# Mutating a minibinder against an Arenimonas DUF952 protein

The target was a DUF952 domain-containing protein from Arenimonas: MSVQALPFGVYILAREADWARAHELGYWHTPALESEGFIHAASHEQVPGVYARHFADHVKVFVLKLDEAALVDYLQWDAHPVTGELYPHITAPIPLESVERVYEWPLEY

The starting binder had 82 residues: QYYEVDLEDARRALRFARKARERGKPEKVFQQRAGVYRQYIRKGDRETIERLIELVEEVAREEGVDEEVARFLLDLLRRVLQ

Predicted starting complex, target first:
Amino acid sequence: MSVQALPFGVYILAREADWARAHELGYWHTPALESEGFIHAASHEQVPGVYARHFADHVKVFVLKLDEAALVDYLQWDAHPVTGELYPHITAPIPLESVERVYEWPLEY
Amino acid sequence: QYYEVDLEDARRALRFARKARERGKPEKVFQQRAGVYRQYIRKGDRETIERLIELVEEVAREEGVDEEVARFLLDLLRRVLQ
């Protein structure tokens, strides 16, 4: 498999049905926003691991590149309580206009 | 694995820095961003961060970016490489 390198940035991994629902609503939201206070995201180098741990039941998912400047008030980075690794979290629903590009993951050759 | 950056990434980084400054949060954003860039460097993105500096300098020079915003971002990036 060739290098599956996403451009530098912050991403949301989205199942097809959930992304379709976001189009109907006009924004991206997950239950985690209600239960944990934020939407889980991943930096470009974290996407493969997040996919493998949480999305591998799907052959492909969408990865939604976020406009970080548009989300400056809501983007925070929190240390994982066990590993200390910083992960990006979004503390509000994400308007679709703040998704600047959509990829399929894994990327094609 | 190799992560490439281009002029659009530099423009995005500058836009983020500008927005953070406009929102009155430069210290908080600066501290958090420094930690993120250090994490990228630990994960093997050092050359990518070095390239990003060059691109930010180029955009700032060629496109008339606010000097204080550019200086703020460049100071951050250079510090994390030390």
């Amino acid at each position: 498999m060739s290098v599956q390198a996403l451009p530098f940035g912050v991403y949301i991994l989205a199942r097809e049905a959930d992304w379709a629902r976001a189009h109907e609503l006009g924004y991206w939201h997950t239950p985690a926003l209600e239960s944990e206070g934020f939407i889980h995201a991943a930096s470009h180098e974290q996407v493969p691991g997040v996919y493998a741990r949480h999305f591998a039941d799907h052959v492909k998912v969408f990865v939604l590149k976020l406009d970080e400047a548009a989300l400056v008030d809501y983007l925070q980075w929190d240390a994982h309580p066990v590993t200390g690794e910083l992960y990006p979290h979004i503390t509000a629903p994400i308007p679709l206009e703040s998704v600047e590009r959509v990829y399929e993951w894994p990327l094609e050759y | 694995q190799y992560y490439e950056v281009d002029l659009e990434d530099a423009r995005r980084a500058l836009r983020f820095a500008r927005k953070a400054r406009e929102r009155g949060k430069p210290e908080k954003v600066f501290q958090q961003r420094a930690g993120v860039y250090r994490q990228y460097i630990r994960k093997g993105d050092r050359e990518t961060i070095e390239r990003l500096i060059e691109l930010v300098e180029e955009v700032a020079r060629e496109e008339g970016v606010d000097e204080e915003v550019a200086r703020f971002l460049l100071d951050l990036l250079r510090r994390v490489l030390q």

Binder helix 1 lay against target Glu68, Ala69, Val72 and Asp73, while helix 2 ran past target Trp77 and Leu86 toward an acidic pair, Glu45 and Glu85. The binder's opening loop and helix 3 met target Phe8 and His44.

All structures and binding effects here came from computation, not measurement. Each round mutated the template, meaning the best design so far. Residues belong to the binder unless assigned to the target.

## Round 1: serine in place of Val5, leucine in place of Phe16, tyrosine in place of Lys25

This variant was predicted to bind far worse than the starting template. Val5 had touched target Phe8, and Phe16 had covered target Glu68, Ala69 and Val72. Shrinking both may have cost nonpolar contact, but no reliable pose emerged to show it.

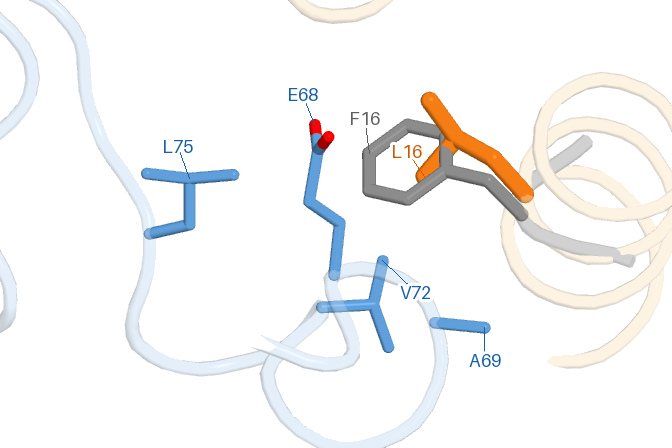
Leucine (orange) in place of Phe16 (gray), overlaid on the earlier pose, with target Glu68, Ala69 and Val72 in blue. Only one of the repeated predictions is pictured each time, with dashes for its possible hydrogen bonds; the text goes by what most predictions agree on, which may be fewer bonds.

## Round 2: glutamine in place of Glu4, arginine in place of Gln32, alanine in place of Lys43

These mutations were expected to reduce affinity sharply, and the binder's placement became uncertain. Gln32 had hydrogen-bonded to the backbone of target Trp77, and Lys43 had formed salt bridges with target Glu45 and Glu85. Alanine cannot pair charges, and arginine may have been too long for the backbone bond.

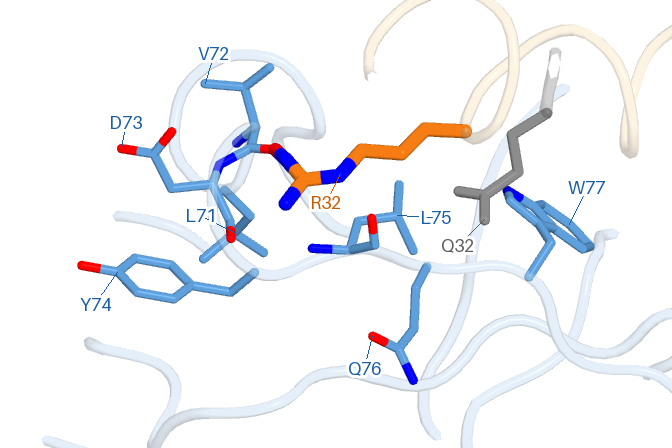
Arginine in place of Gln32, near target Gln76 and Trp77.

## Round 3: valine in place of Arg15, isoleucine in place of Val36, methionine in place of Ile49

The trio badly underperformed in silico, yielding no trustworthy complex. Valine could not replace Arg15's salt bridge to target Asp67, and isoleucine perhaps crowded target Trp77, where Val36 had rested. Ile49 had only grazed target Phe8.

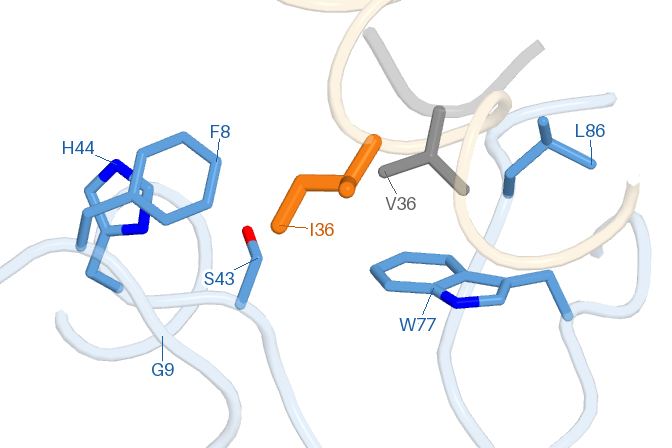
Isoleucine in place of Val36, near target Trp77 and Leu86.

## Round 4: leucine in place of Lys43, asparagine in place of Asp45

Binding was predicted to weaken greatly, with no dependable pose. Asparagine removed a negative charge near target Glu45, but losing Lys43's salt bridges may have outweighed any relief.

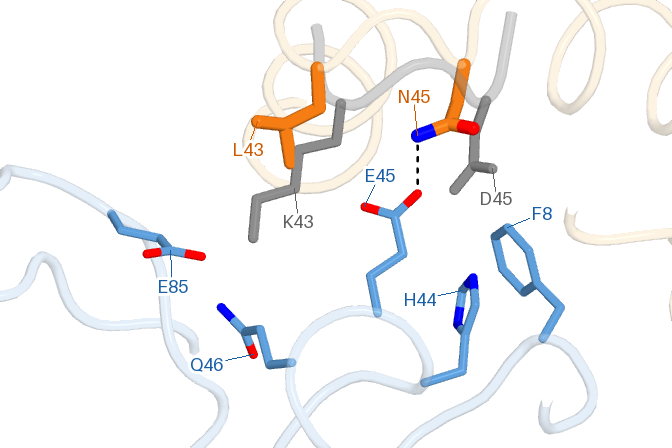
Leucine in place of Lys43 and asparagine in place of Asp45, near target His44, Glu45 and Glu85.

## Round 5: tryptophan in place of Tyr3, glutamine in place of Asp9, valine in place of Ile49

The combination was predicted to impair binding severely. Tyr3 had nestled against target Ala5, His44 and Glu45, while the other two only brushed target Phe8. Tryptophan's larger ring may not have fitted, though the pose was too uncertain to tell.

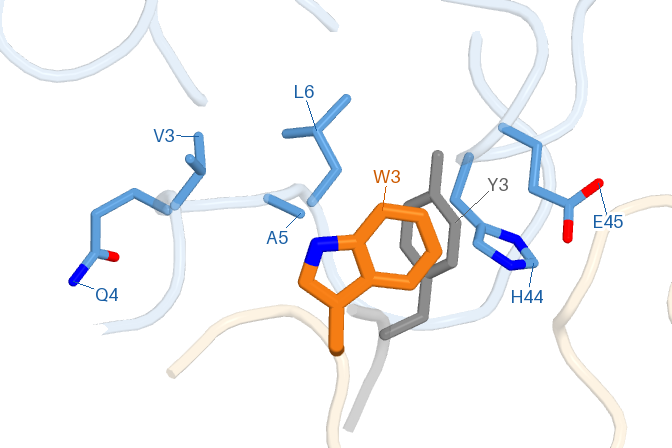
Tryptophan in place of Tyr3, near target Ala5, His44 and Glu45.

## Round 6: tyrosine in place of Thr48, arginine in place of Glu58

This pair outperformed the starting design in silico and gave the new template. Tyr48, on helix 3, kept threonine's contact with target Phe8, plausibly offering that ring a broader surface. Asp45 also gained contact with target Phe8 as Val5 lost it, and Tyr3 shifted from target His44 and Glu45 to Pro7. Arg58 made no lasting contact, although an indirect contribution remained possible.

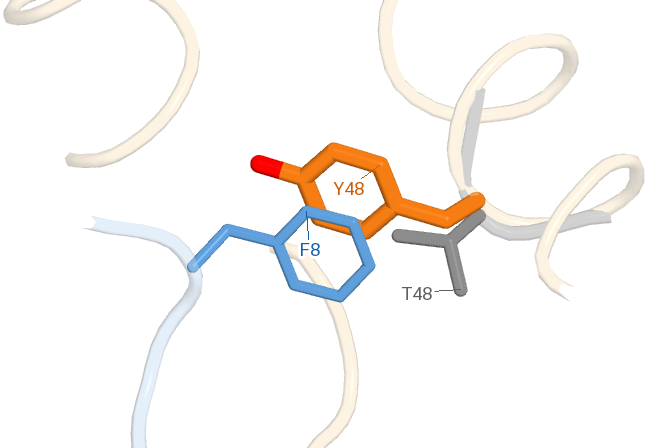
Tyrosine in place of Thr48, beside target Phe8.

## Round 7: lysine in place of Arg12, leucine in place of Arg15

Predicted binding was far worse than the new template's, with no convincing pose. On helix 1, Arg12 had paired with target Glu100, and Arg15 had leaned on target Ala69. Lysine's shorter reach, or the charge lost with leucine beside an acidic surface, could have been responsible.

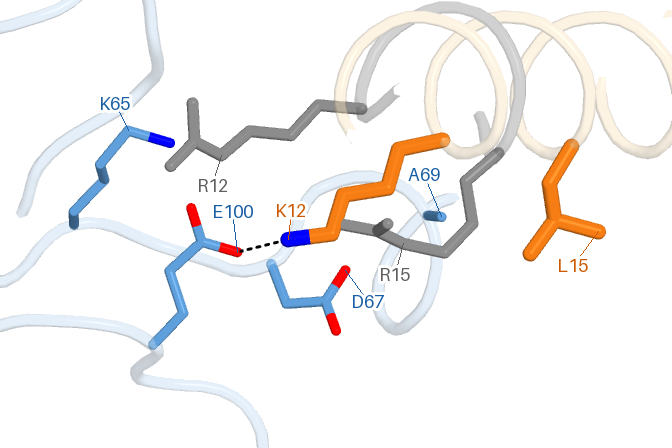
Lysine in place of Arg12 and leucine in place of Arg15, near target Asp67, Ala69 and Glu100.

## Round 8: arginine in place of Lys19, alanine in place of Val36, tyrosine in place of Lys43

Together these were expected to reduce affinity greatly, and the binder could not be placed reliably. Lys19 had lain across target Ala69 and Val72. Alanine probably covered less of target Trp77, and tyrosine could not supply the salt bridge to target Glu85.

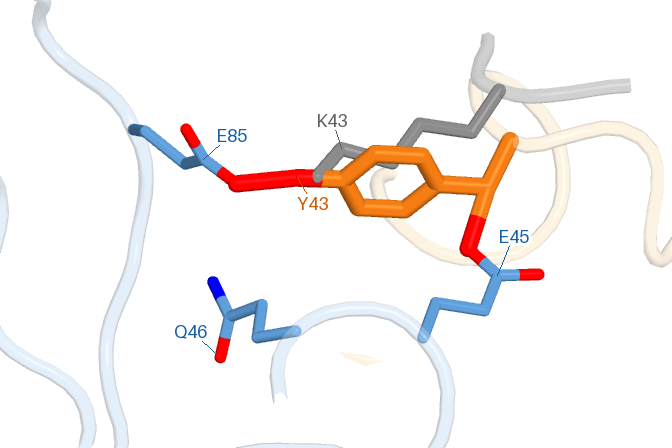
Tyrosine in place of Lys43, near target Glu45 and Glu85.

## Round 9: glutamate in place of Asp9, methionine in place of Phe16

The variant underperformed heavily in silico and lacked a credible pose. Asp9 had made no stable contact, so suspicion fell on position 16, where flexible methionine may have been a poor substitute for a flat ring over target Ala69 and Val72.

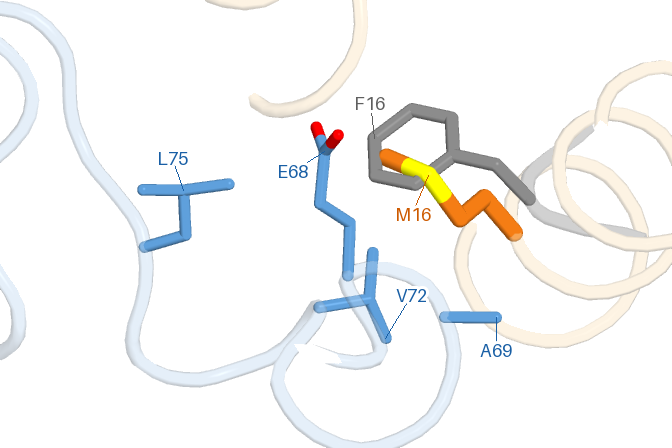
Methionine in place of Phe16, near target Glu68, Ala69 and Val72.

## Round 10: methionine in place of Lys25, lysine in place of Arg33, phenylalanine in place of Tyr48

These mutations were predicted to weaken binding greatly. In the loop, Met25 still touched target Asp73 but lost the salt bridge. Lys33 still paired with target Glu68, and Phe48 stayed on target Phe8. Despite gains elsewhere, Gln32's backbone hydrogen bond also vanished, so lost polar contacts were a plausible cause.

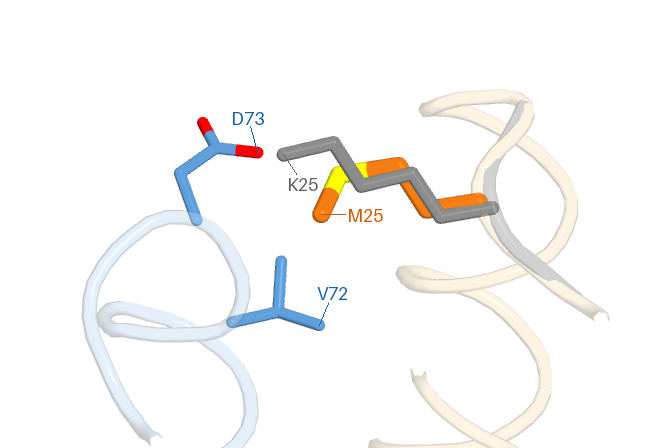
Methionine in place of Lys25, near target Val72 and Asp73.

## Round 11: alanine in place of Lys19, glutamate in place of Arg33

The design was predicted to bind much worse. Ala19 still reached target Ala69 and Val72, but reversing the charge at position 33 broke the salt bridge to target Glu68 and probably introduced repulsion. Arg12 picked up that partner, while Gln32 let go of target Trp77.

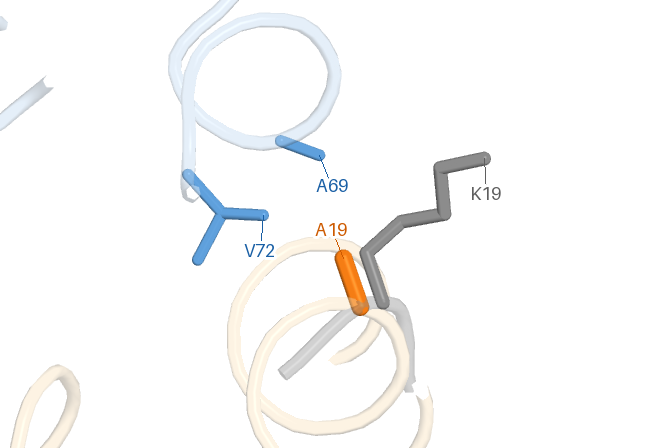
Alanine in place of Lys19, near target Ala69 and Val72.

## Round 12: histidine in place of Tyr2, arginine in place of Glu4, glutamine in place of Asp45

This set was predicted to improve binding and was carried into the template. Asp45 had held a negative charge close to target Glu45. Neutral Gln45 stayed against target Phe8 and hydrogen-bonded to target His44, while Lys43 regained its salt bridge to target Glu45. Relief of repulsion was a reasonable explanation, since His2 and Arg4 made no steady contacts, but the mutations were not tested separately.

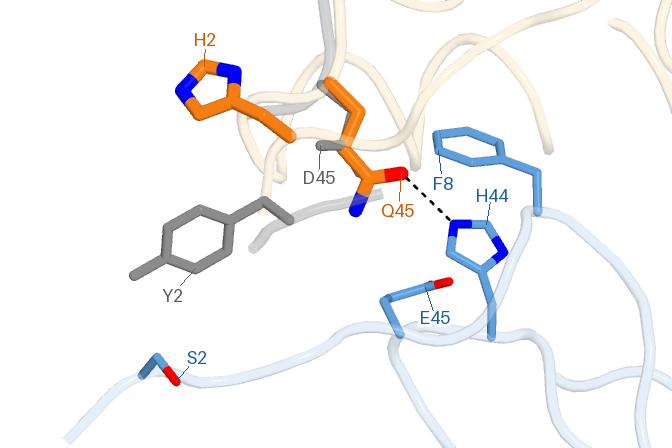
Glutamine in place of Asp45 and histidine in place of Tyr2, with target Ser2, Phe8, His44 and Glu45.

## Round 13: asparagine in place of Tyr3, phenylalanine in place of Ala20

Expected affinity fell far below the updated template's. Asn3 hydrogen-bonded to the backbone of target Leu6 but gave up target Phe8 and His44. Phe20 settled on target Val72, which alanine had barely reached, and Gln32 lost its backbone bond. The new contacts apparently did not repay the losses.

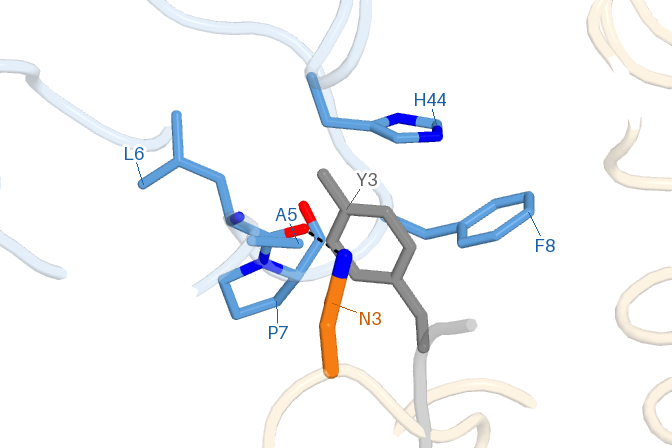
Asparagine in place of Tyr3, near target Ala5, Leu6, Phe8 and His44.

## Round 14: leucine in place of Phe16, glutamate in place of Asp66, methionine in place of Leu76

This variant underperformed the template in silico. Leu16 retained target Ala69 and Val72 but no longer reached target Glu68. Positions 66 and 76 stayed out of steady contact, suggesting that the ring's wider coverage mattered.

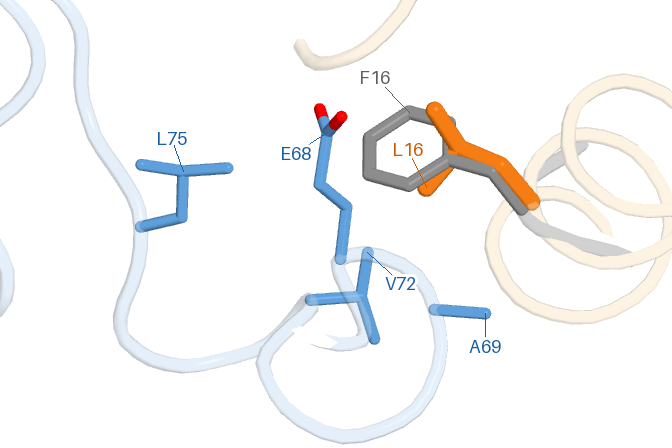
Leucine in place of Phe16, near target Glu68, Ala69 and Val72.

## Round 15: alanine in place of Tyr3, isoleucine in place of Tyr40, serine in place of Lys43

The mutations were predicted to impair binding. Ala3 touched only target Pro7, and Ile40 kept target Phe8 but lost target Ser43, His44 and Glu45. Ser43 formed neither of lysine's salt bridges, while Gln45 switched its hydrogen bond to target Glu45. The smaller side chains probably left this patch underfilled.

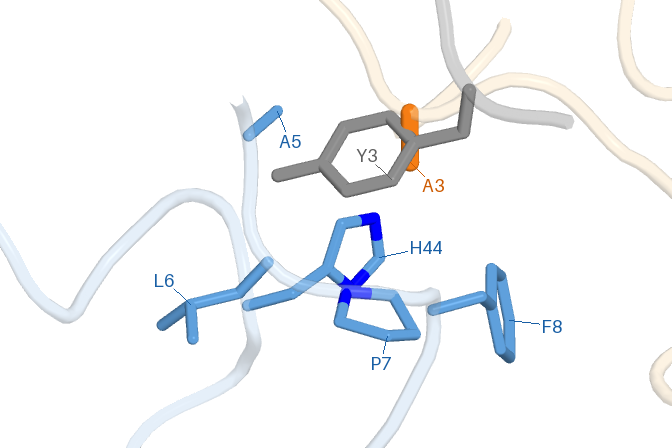
Alanine in place of Tyr3, near target Ala5, Pro7, Phe8 and His44.

## Round 16: threonine in place of Gln32, proline in place of Gly35

Modelled binding weakened drastically, leaving the pose unresolved. Threonine may have been too short to reach the backbone of target Trp77. Gly35 had only skimmed target Leu86, but proline, lacking a backbone amide hydrogen, could have distorted helix 2.

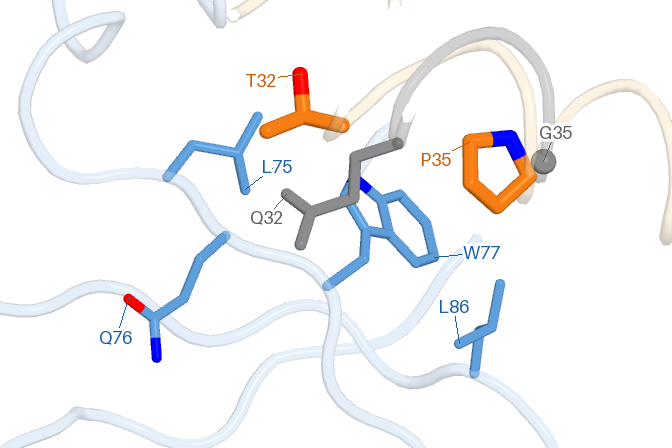
Threonine in place of Gln32 and proline in place of Gly35, near target Gln76, Trp77 and Leu86.

## Round 17: valine in place of Phe16, tyrosine in place of Lys19, tryptophan in place of Tyr48

This combination was predicted to bind far worse. Val16 lost target Val72, which Tyr19 took up. Trp48 remained on target Phe8, where Val5 replaced Tyr3 as a neighbour. Arg15 left target Ala69 and Gln32's backbone bond broke, hinting that the altered shapes unsettled the wider interface.

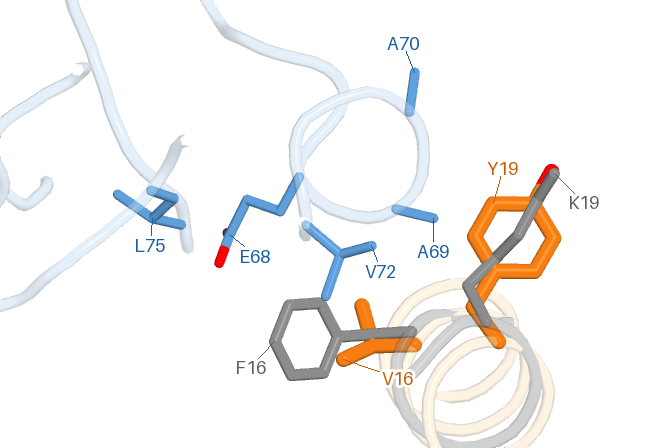
Valine in place of Phe16 and tyrosine in place of Lys19, near target Glu68, Ala69 and Val72.

## Round 18: glutamine in place of Arg23, arginine in place of Gln32

The pair was expected to reduce affinity steeply, and no reliable complex emerged. Glutamine could not keep Arg23's salt bridge to target Asp73, and arginine again may have fitted poorly against target Gln76 and Trp77.

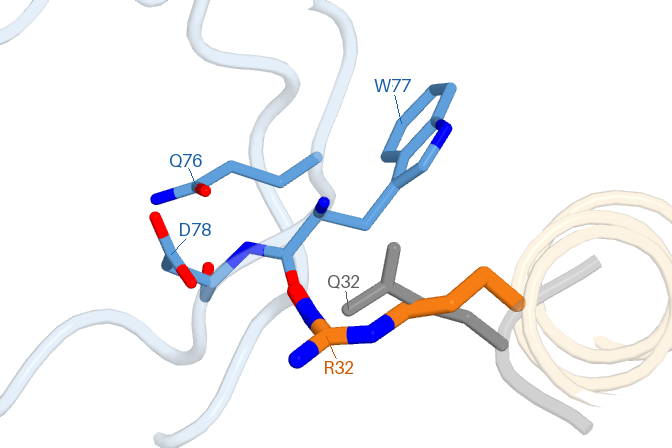
Arginine in place of Gln32, near target Gln76, Trp77 and Asp78.

## The final design and what the target wanted

The best design came from round 12. It carried histidine in place of Tyr2, arginine in place of Glu4, glutamine in place of Asp45, tyrosine in place of Thr48 and arginine in place of Glu58.

Its sequence was: QHYRVDLEDARRALRFARKARERGKPEKVFQQRAGVYRQYIRKGQREYIERLIELVERVAREEGVDEEVARFLLDLLRRVLQ

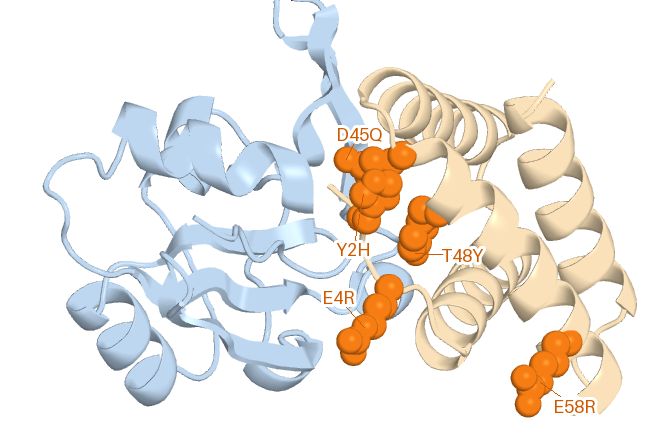
The final complex, with the target pale blue, the binder pale orange and side chains changed from the start as orange spheres.

Because mutations always came in groups, lessons about single positions remained inferences. The predictions favored aromatic rings at Tyr3, Tyr40 and Tyr48 around target Phe8, Phe16 over target Ala69 and Val72, and compact Val36 against target Trp77. Glutamines 32 and 39 bonded to the target's backbone, and neutral Gln45 suited the spot beside target His44 and Glu45. Positive side chains at 12, 15, 23, 25, 33 and 43 matched the target's acidic residues.

The predictions argued against shrinking those rings or enlarging them to tryptophan, removing or reversing those positive charges, putting proline into helix 2, and disturbing Gln32's hydrogen bond to target Trp77.